The target, a YybH family protein from Cyclobacteriaceae: MRPLEIFNPRIRKTYVVFVFLILTGLSSYAQTEDYKNELVTKWDSFISYWHEQDAEGCASFFLEDALHIAPEFPINDSREAIAEFYNFLFSNHSSSQYQHNIISIETLGEDILENGEFMVDWVRNDGSEWLFHARSLTHWVKNQGGDWKIKTLMFNSAPQQP

The starting minibinder, 63 residues long: MIEELEREIERAYERYRRRRGSDPKVDRAYGMFLSAVDLLKRGKVSEEFVRNAARAVEELIAR

Predicted starting complex, target first:
């Protein structure tokens, strides 16, 4: 290879621009998928506590001063209040099945805003069943240890599936 | 209309900030409200979702 071909500015400029565009796109896509995979792992762990009816375990995913905004309930504005809310739900039901779906995520600086949905197939203490389906908005932050915690969770009822 | 609600909540938030200063919980609820409005404009959530976010701002301001 001749030295003059290596120093051709037009060829190098075109190649550098093309590689830069590809790497920028791949890096952005990979970071988004990494965040989504991290949140799926968090929700899988949350669901494990939910199926054990472990209110404290579920609440441990929230910051100490987190907001939990459920429809038609007073806002729960601490981890302790959130645990009491989950314990209230679990004590009024014999079992349930929780499913969570991340619809999309967006970055807010170093934080993540998650647009999601969830469904709970509840079995009441008298054996009757009902489905709660919700759309959710979850604000995730990394704590000092690098672990994702919920800063704010808000949700509303969504139309039920047949 | 959601534009009217957006203005009402903005005024309530600014009035709160002016009188009582910054509160992390009120600030976070207002941030969620703005995010909910943006998602509504993109067709991702319902107006009821945004009204619940507005309710959360008002509830925290009242505390």
């Amino acid at each position: 290879m001749r030295p003059l071909e290596i120093f051709n500015p037009r060829i190098r400029k075109t190649y550098v621009v093309f590689v830069f565009l590809i790497l920028t796109g791949l890096s952005s896509y990979a970071q988004t998928e990494d965040y989504k995979n991290e949140l799926v792992t968090k929700w899988d762990s949350f669901i494990s506590y939910w199926h054990e009816q472990d209110a404290e375990g579920c609440a441990s995913f929230f910051l100490e001063d987190a907001l939990h905004i459920a429809p038609e309930f007073p806002i729960n504005d601490s981890r302790e209040a959130i645990a009491e809310f989950y314990n209230f739900l679990f004590s009024n039901h014999s079992s349930s099945q929780y499913q969570h779906n991340i619809i999309s995520i967006e970055t807010l600086g170093e934080d993540i805003l998650e647009n999601g949905e969830f469904m709970v197939d509840w079995v009441r203490n008298d054996g009757s069943e009902w489905l709660f389906h919700a759309r959710s908005l979850t604000h995730w932050v990394k704590n000092q240890g690098g672990d994702w915690k919920i800063k704010t969770l808000m949700f509303n009822s969504a139309p039920q599936q047949p | 209309m959601i534009e009217e609600l957006e203005r009402e909540i903005e005024r309530a938030y600014e009035r709160y900030r002016r009188r009582r200063g910054s509160d992390p919980k009120v600030d976070r609820a207002y941030g969620m409200f703005l995010s909910a409005v943006d998602l509504l404009k993109r067709g991702k959530v319902s107006e009821e979702f945004v009204r619940n976010a507005a309710r959360a701002v008002e509830e925290l301001i009242a505390r």

The site lies across the target's β-strands, where Leu67, Ile69, Leu137 and Met154 offer hydrophobic surface, and extends into target loops bearing Asp65, Ile75 and Asp77. The binder meets it mainly with helices 2 and 3. Every structure and every effect on binding described here comes from computation rather than experiment. Below, target residues are marked as such, and all others belong to the binder. The starting sequence is the first running best.

Design 1, p.Phe49Lys with p.Glu59Ile, appears highly detrimental to predicted binding. In helix 3, Phe49 rests against target Arg135, Ser136, Leu137 and Met154, while Glu59 hydrogen-bonds to the backbone of target Ile75. The variant cannot be placed reliably. Lysine probably suits a greasy patch beside an arginine poorly, although either mutation could be responsible.

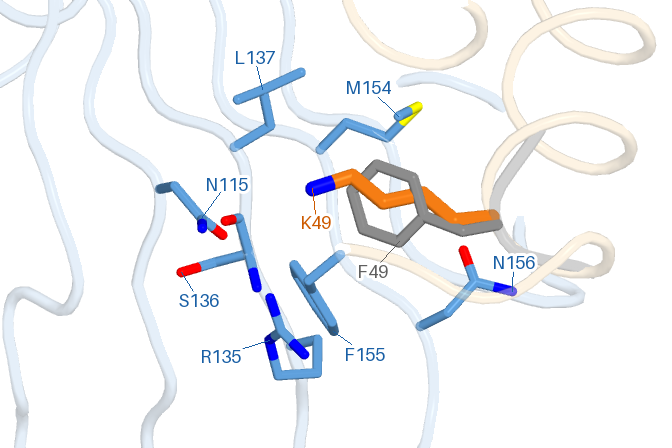
p.Phe49Lys, overlaid on the earlier pose near target Arg135, Leu137 and Met154, with the old side chain gray, the new one orange and target residues blue. Throughout, dashed lines are the polar contacts of just the one model drawn; some don't hold up in repeat predictions, and the text doesn't count them.

In the model, design 2, p.Arg55Leu with p.Arg63Met, leaves the binder far worse at binding. Arg55 of helix 3 hydrogen-bonds to the target backbone at Ala70 and Phe73. The terminal Arg63 does so at target Ile75 and also pairs with target Asp77. The variant's position is uncertain, but neither new side chain can donate such bonds.

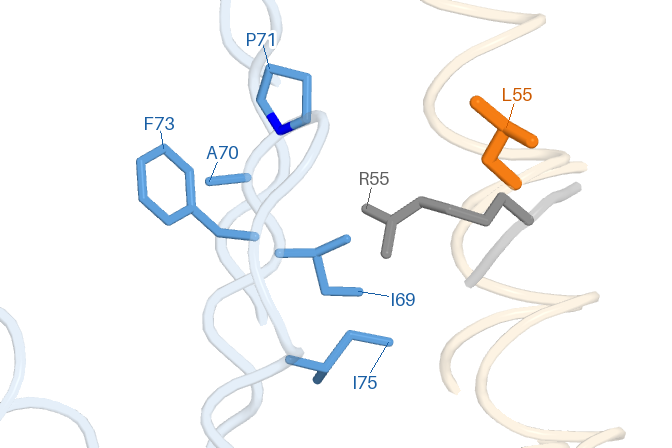
p.Arg55Leu beside target Ala70, Phe73 and Ile75.

For design 3, p.Arg28Met with p.Glu59Ser seems to hurt modelled binding severely. Arg28 of helix 2 forms a salt bridge with target Asp65, bonds to its backbone and lies against target Lys151. No dependable arrangement emerges, and the effects of the two mutations cannot be separated.

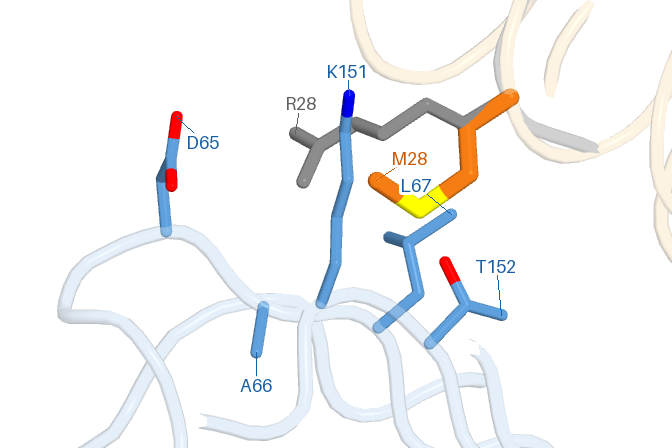
p.Arg28Met, overlaid on the earlier pose, near target Asp65 and Lys151.

Next to the running best, design 4, p.Met32Tyr with p.Arg63Met, is predicted to bind worse. In helix 2, Tyr32 keeps methionine's contacts with target Leu137 and Thr152, reaches target Leu113 and hydrogen-bonds to target His139. Met63, however, lets go of the target loop, and the Arg28 salt bridge and Glu59 hydrogen bond also disappear. These losses may outweigh the added contacts.

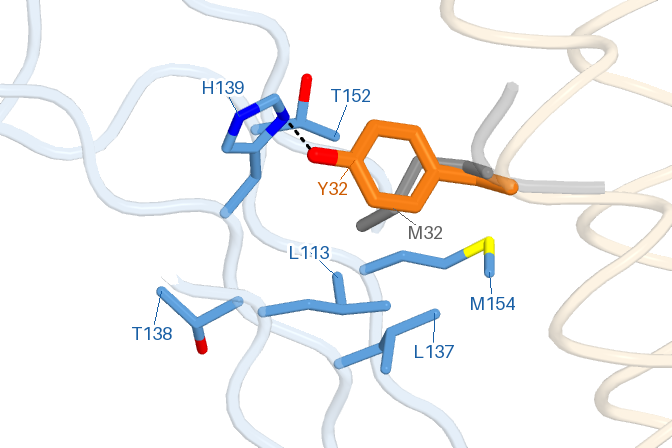
p.Met32Tyr among target Leu113, Leu137, His139 and Thr152.

Design 5, p.Asp38Asn with p.Ser46Asp, appears beneficial to predicted binding. Asp38 of helix 2 sits near target Glu106, so a neutral amide plausibly relieves repulsion. Loop position 46 has no stable contact before or after, though its contribution cannot be excluded. Both mutations are carried forward.

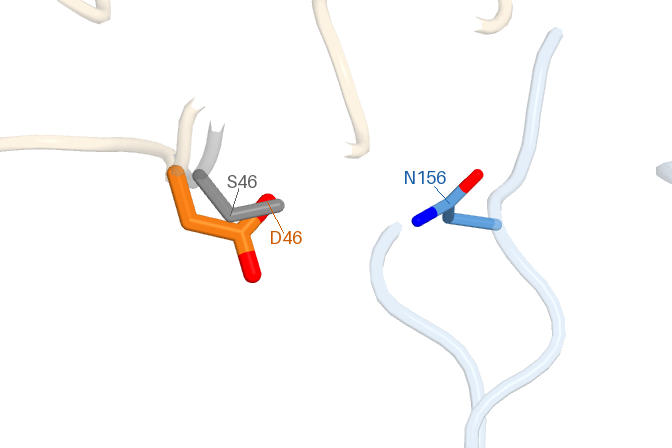
p.Ser46Asp shown with target Asn156.

In the model, design 6, p.Glu59Ser, leaves the binder worse at binding. Glutamate lies against target Ile75 and bonds to its backbone, whereas serine only grazes it and is probably too short to secure this loop.

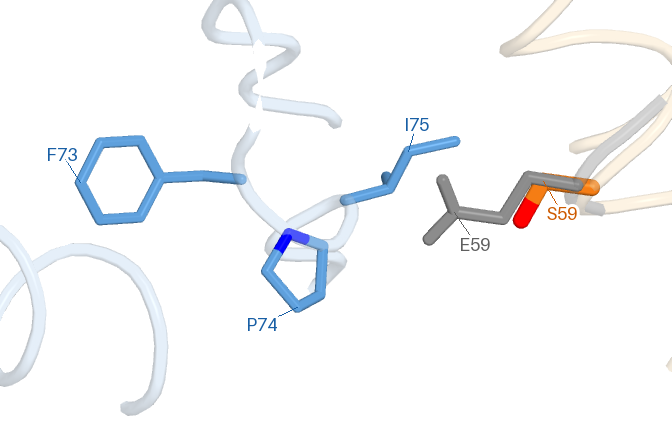
p.Glu59Ser beside target Phe73, Pro74 and Ile75.

For design 7, p.Arg28Ile seems to hurt computed binding severely. Isoleucine cannot reproduce arginine's polar bonds to target Asp65, and its branched, nonpolar side chain may fit this charged spot badly. Without a trustworthy structure, the cause stays open.

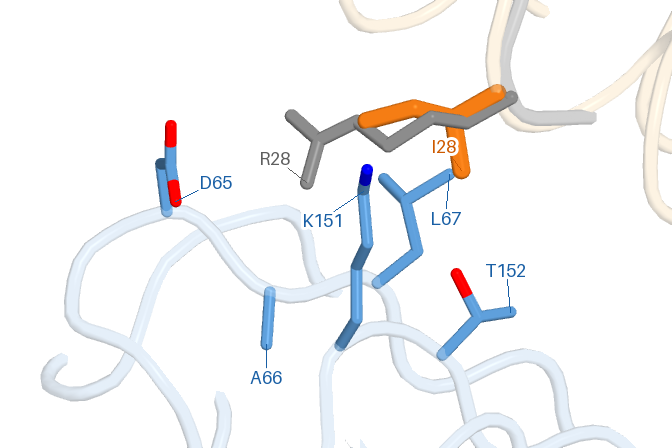
p.Arg28Ile near target Asp65, Leu67 and Lys151.

Next to the running best, design 8, p.Met32Phe, is predicted to bind better. Methionine by now touches target Leu137, Thr152 and Met154. Phenylalanine keeps these and adds target His139, suggesting that a rigid ring fills the space more fully. Nearby, the backbone bond of Lys44 moves from target Arg135 to target Asn115. The mutation is retained.

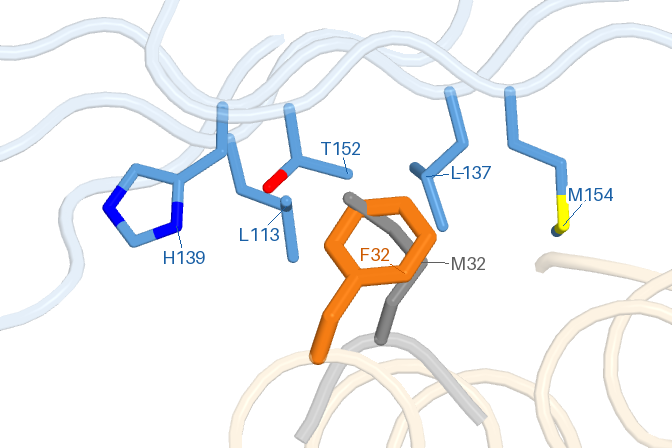
p.Met32Phe among target Leu137, His139, Thr152 and Met154.

Design 9, p.Phe32Tyr, appears highly detrimental to predicted binding. Tyrosine preserves the ring's contacts and adds hydrogen bonds to target His139 and Thr152, yet Leu39 parts from target Leu137 and Phe49 from target Arg135. Burying the hydroxyl may cost more in desolvation and disturbed packing than its bonds repay.

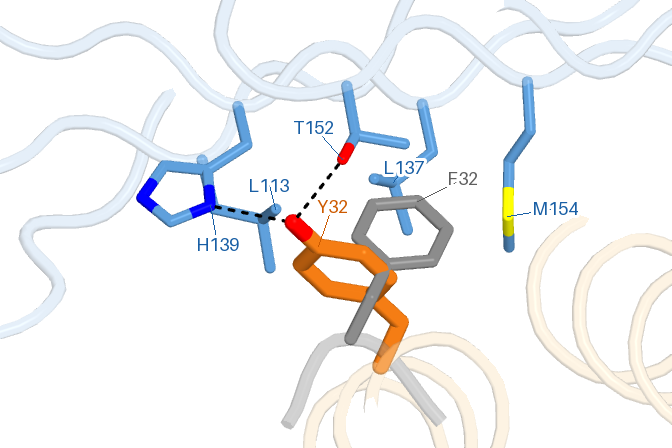
p.Phe32Tyr among target Leu113, His139 and Thr152.

In the model, design 10, p.Arg28Leu with p.Arg63Tyr, leaves the binder far worse at binding. Leu28 touches target Leu67 and Lys151 but gives up the bonds to target Asp65. Tyr63 finds no lasting partner, and Glu59 loses its bond to target Ile75. Either mutation, or both, may underlie the decline.

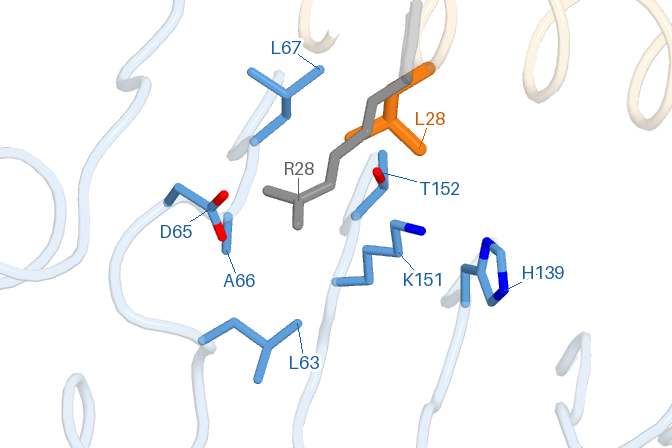
p.Arg28Leu near target Asp65, Leu67 and Lys151.

For design 11, p.Glu59Lys with p.Arg63His seems to hurt modelled binding. Lys59 still leans on target Ile75, but both positions lose their bonds to its backbone, and His63 does not pair with target Asp77. Packing alone seems a poor substitute along this loop.

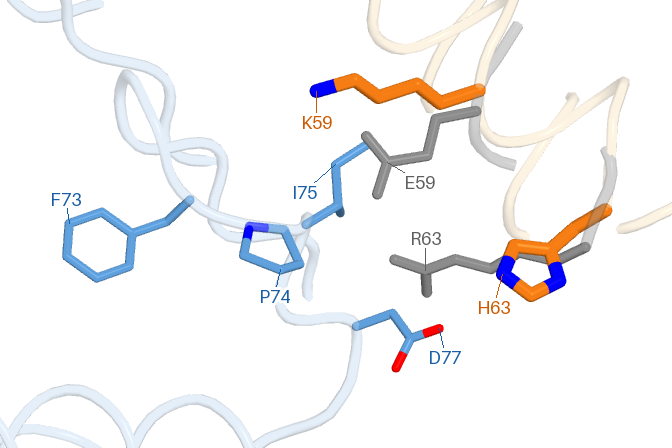
p.Glu59Lys and p.Arg63His beside target Ile75 and Asp77.

Next to the running best, design 12, p.Arg28Phe with p.Leu60Ile, is predicted to bind far worse. Leu60 of helix 3 contacts target Leu67 and Ile75, and the variant has no reliable placement. A nonpolar ring beside target Asp65 or altered branching at position 60 could each be disruptive.

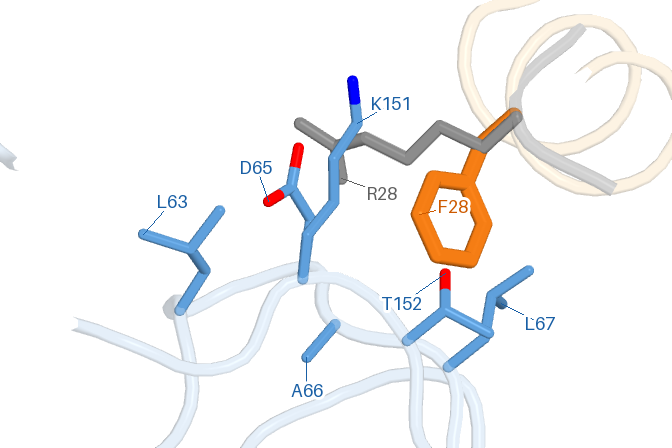
p.Arg28Phe, overlaid on the earlier pose, near target Asp65, Leu67 and Lys151.

Design 13, p.Lys25Ala with p.Phe32Val, appears highly detrimental to predicted binding. Alanine removes the salt bridge and hydrogen bond linking helix 2 to target Asp77. Valine still meets target Thr152 and Met154 but falls short of target Leu137 and His139. Polar and packing contacts go together, so neither loss can be singled out.

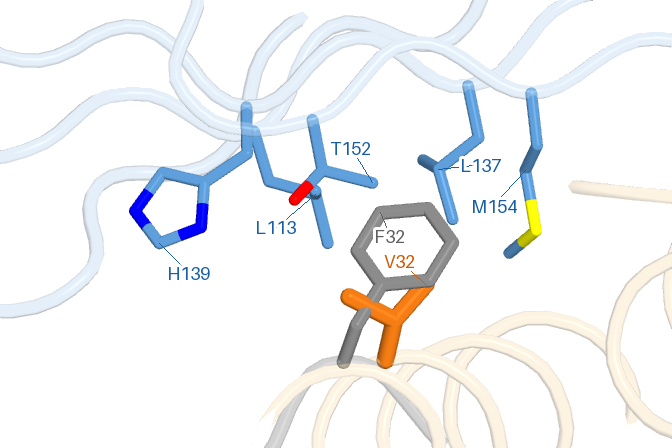
p.Phe32Val among target Leu137, His139, Thr152 and Met154.

In the model, design 14, p.Asn52Val, leaves the binder worse at binding. Valine keeps this helix 3 position against target Met154 but replaces a hydrogen bond to target Asn156 with simple contact. The missing amide, and perhaps valine's low helix propensity, could explain the decline.

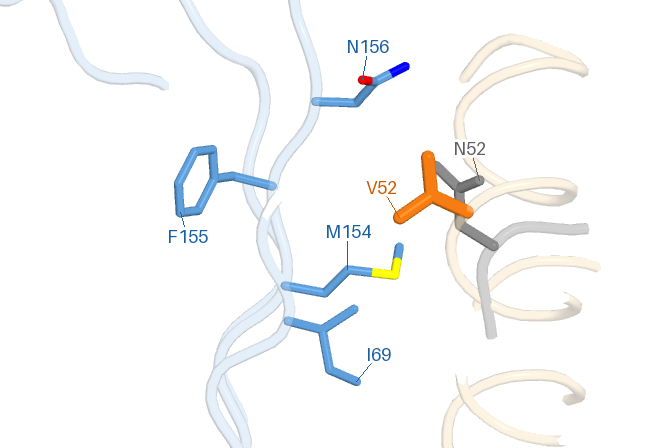
p.Asn52Val beside target Met154, Phe155 and Asn156.

For design 15, p.Ala36Thr with p.Glu48Asp seems to help computed binding. In helix 2, Thr36 brushes target Leu137, as alanine does, and also target Met154. In helix 3, position 48 goes from a glancing contact to a backbone hydrogen bond with target Asn156. Asn52 regains its bond to the target backbone at Phe155, and Arg55 its bonds at target Ala70 and Phe73. Helix 3 may thus sit better, though neither mutation is tested alone. Both are carried forward.

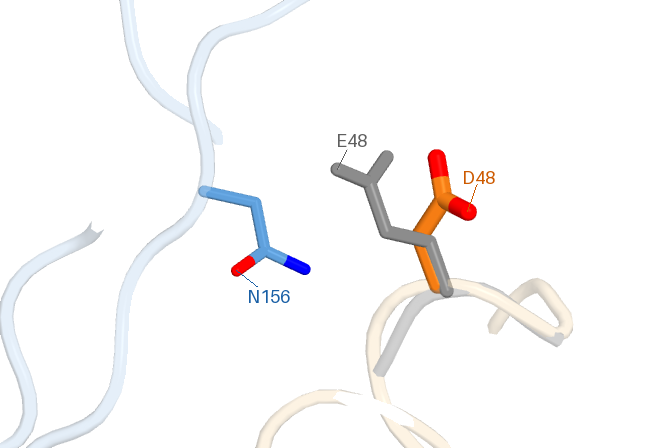
p.Glu48Asp beside target Asn156.

Next to the running best, design 16, p.Leu60Gly, is predicted to bind worse. Glycine removes the hydrophobic contact with target Leu67 and may also loosen the end of helix 3.

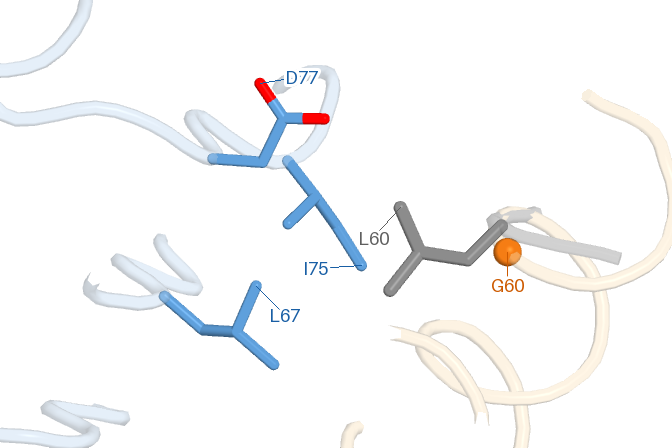
p.Leu60Gly near target Leu67, Ile75 and Asp77.

Design 17, p.Arg28Gly, appears inconsequential for predicted binding and is not retained. Arginine's contacts with target Asp65, Leu67 and Lys151 vanish, while Lys25 comes to touch target Asp65. The salt bridge therefore seems dispensable here. The penalty for isoleucine may reflect the side chain introduced more than the one removed, although the binder has also changed since design 7.

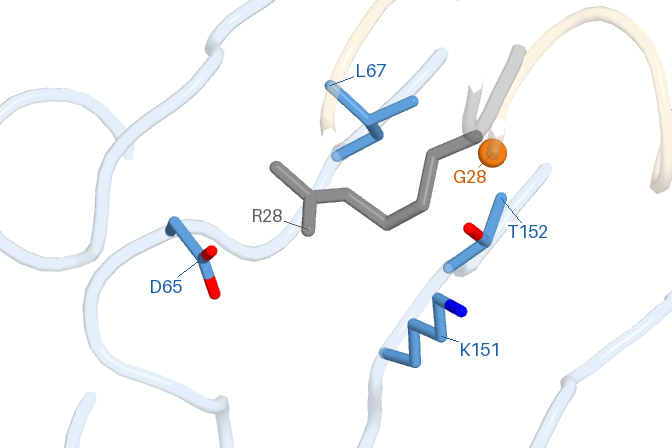
p.Arg28Gly near target Asp65, Leu67 and Lys151.

The overall best is design 15, which carries p.Met32Phe, p.Ala36Thr, p.Asp38Asn, p.Ser46Asp and p.Glu48Asp. It is predicted to bind far better than the starting minibinder, and its interface is modelled with confidence.

Its sequence is: MIEELEREIERAYERYRRRRGSDPKVDRAYGFFLSTVNLLKRGKVDEDFVRNAARAVEELIAR

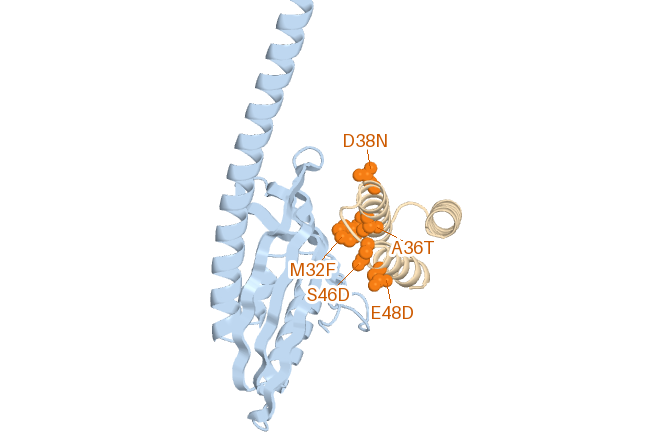
The final complex, with the target pale blue, the binder pale orange and side chains that differ from the start as orange spheres.

For this target, the predictions favor a hydrophobic center with polar contacts around it. Phenylalanine at position 32 is preferred to methionine and strongly preferred to tyrosine, despite tyrosine's extra hydrogen bonds. Leu60 against target Leu67 is worth keeping. Leu39, Phe49, Ala53 and Ala56 complete the nonpolar face, although none is tested alone.

At the edges, the predictions favor an amide at position 52 for target Asn156 and a long acceptor, Glu59, for the backbone of target Ile75. Lys25, Arg55 and Arg63 supply basic donors to the target loop from Ala70 to Asp77, a preference inferred only from paired mutations. The same caveat applies to neutral Asn38 with Asp46, and to Thr36 with Asp48. Position 28 accepts arginine or glycine, whereas every design with a bulky nonpolar residue there fares far worse. The predictions also argue against shortening the side chains at positions 59 and 60 and, more tentatively, against a charge at position 49 or an acid near target Glu106.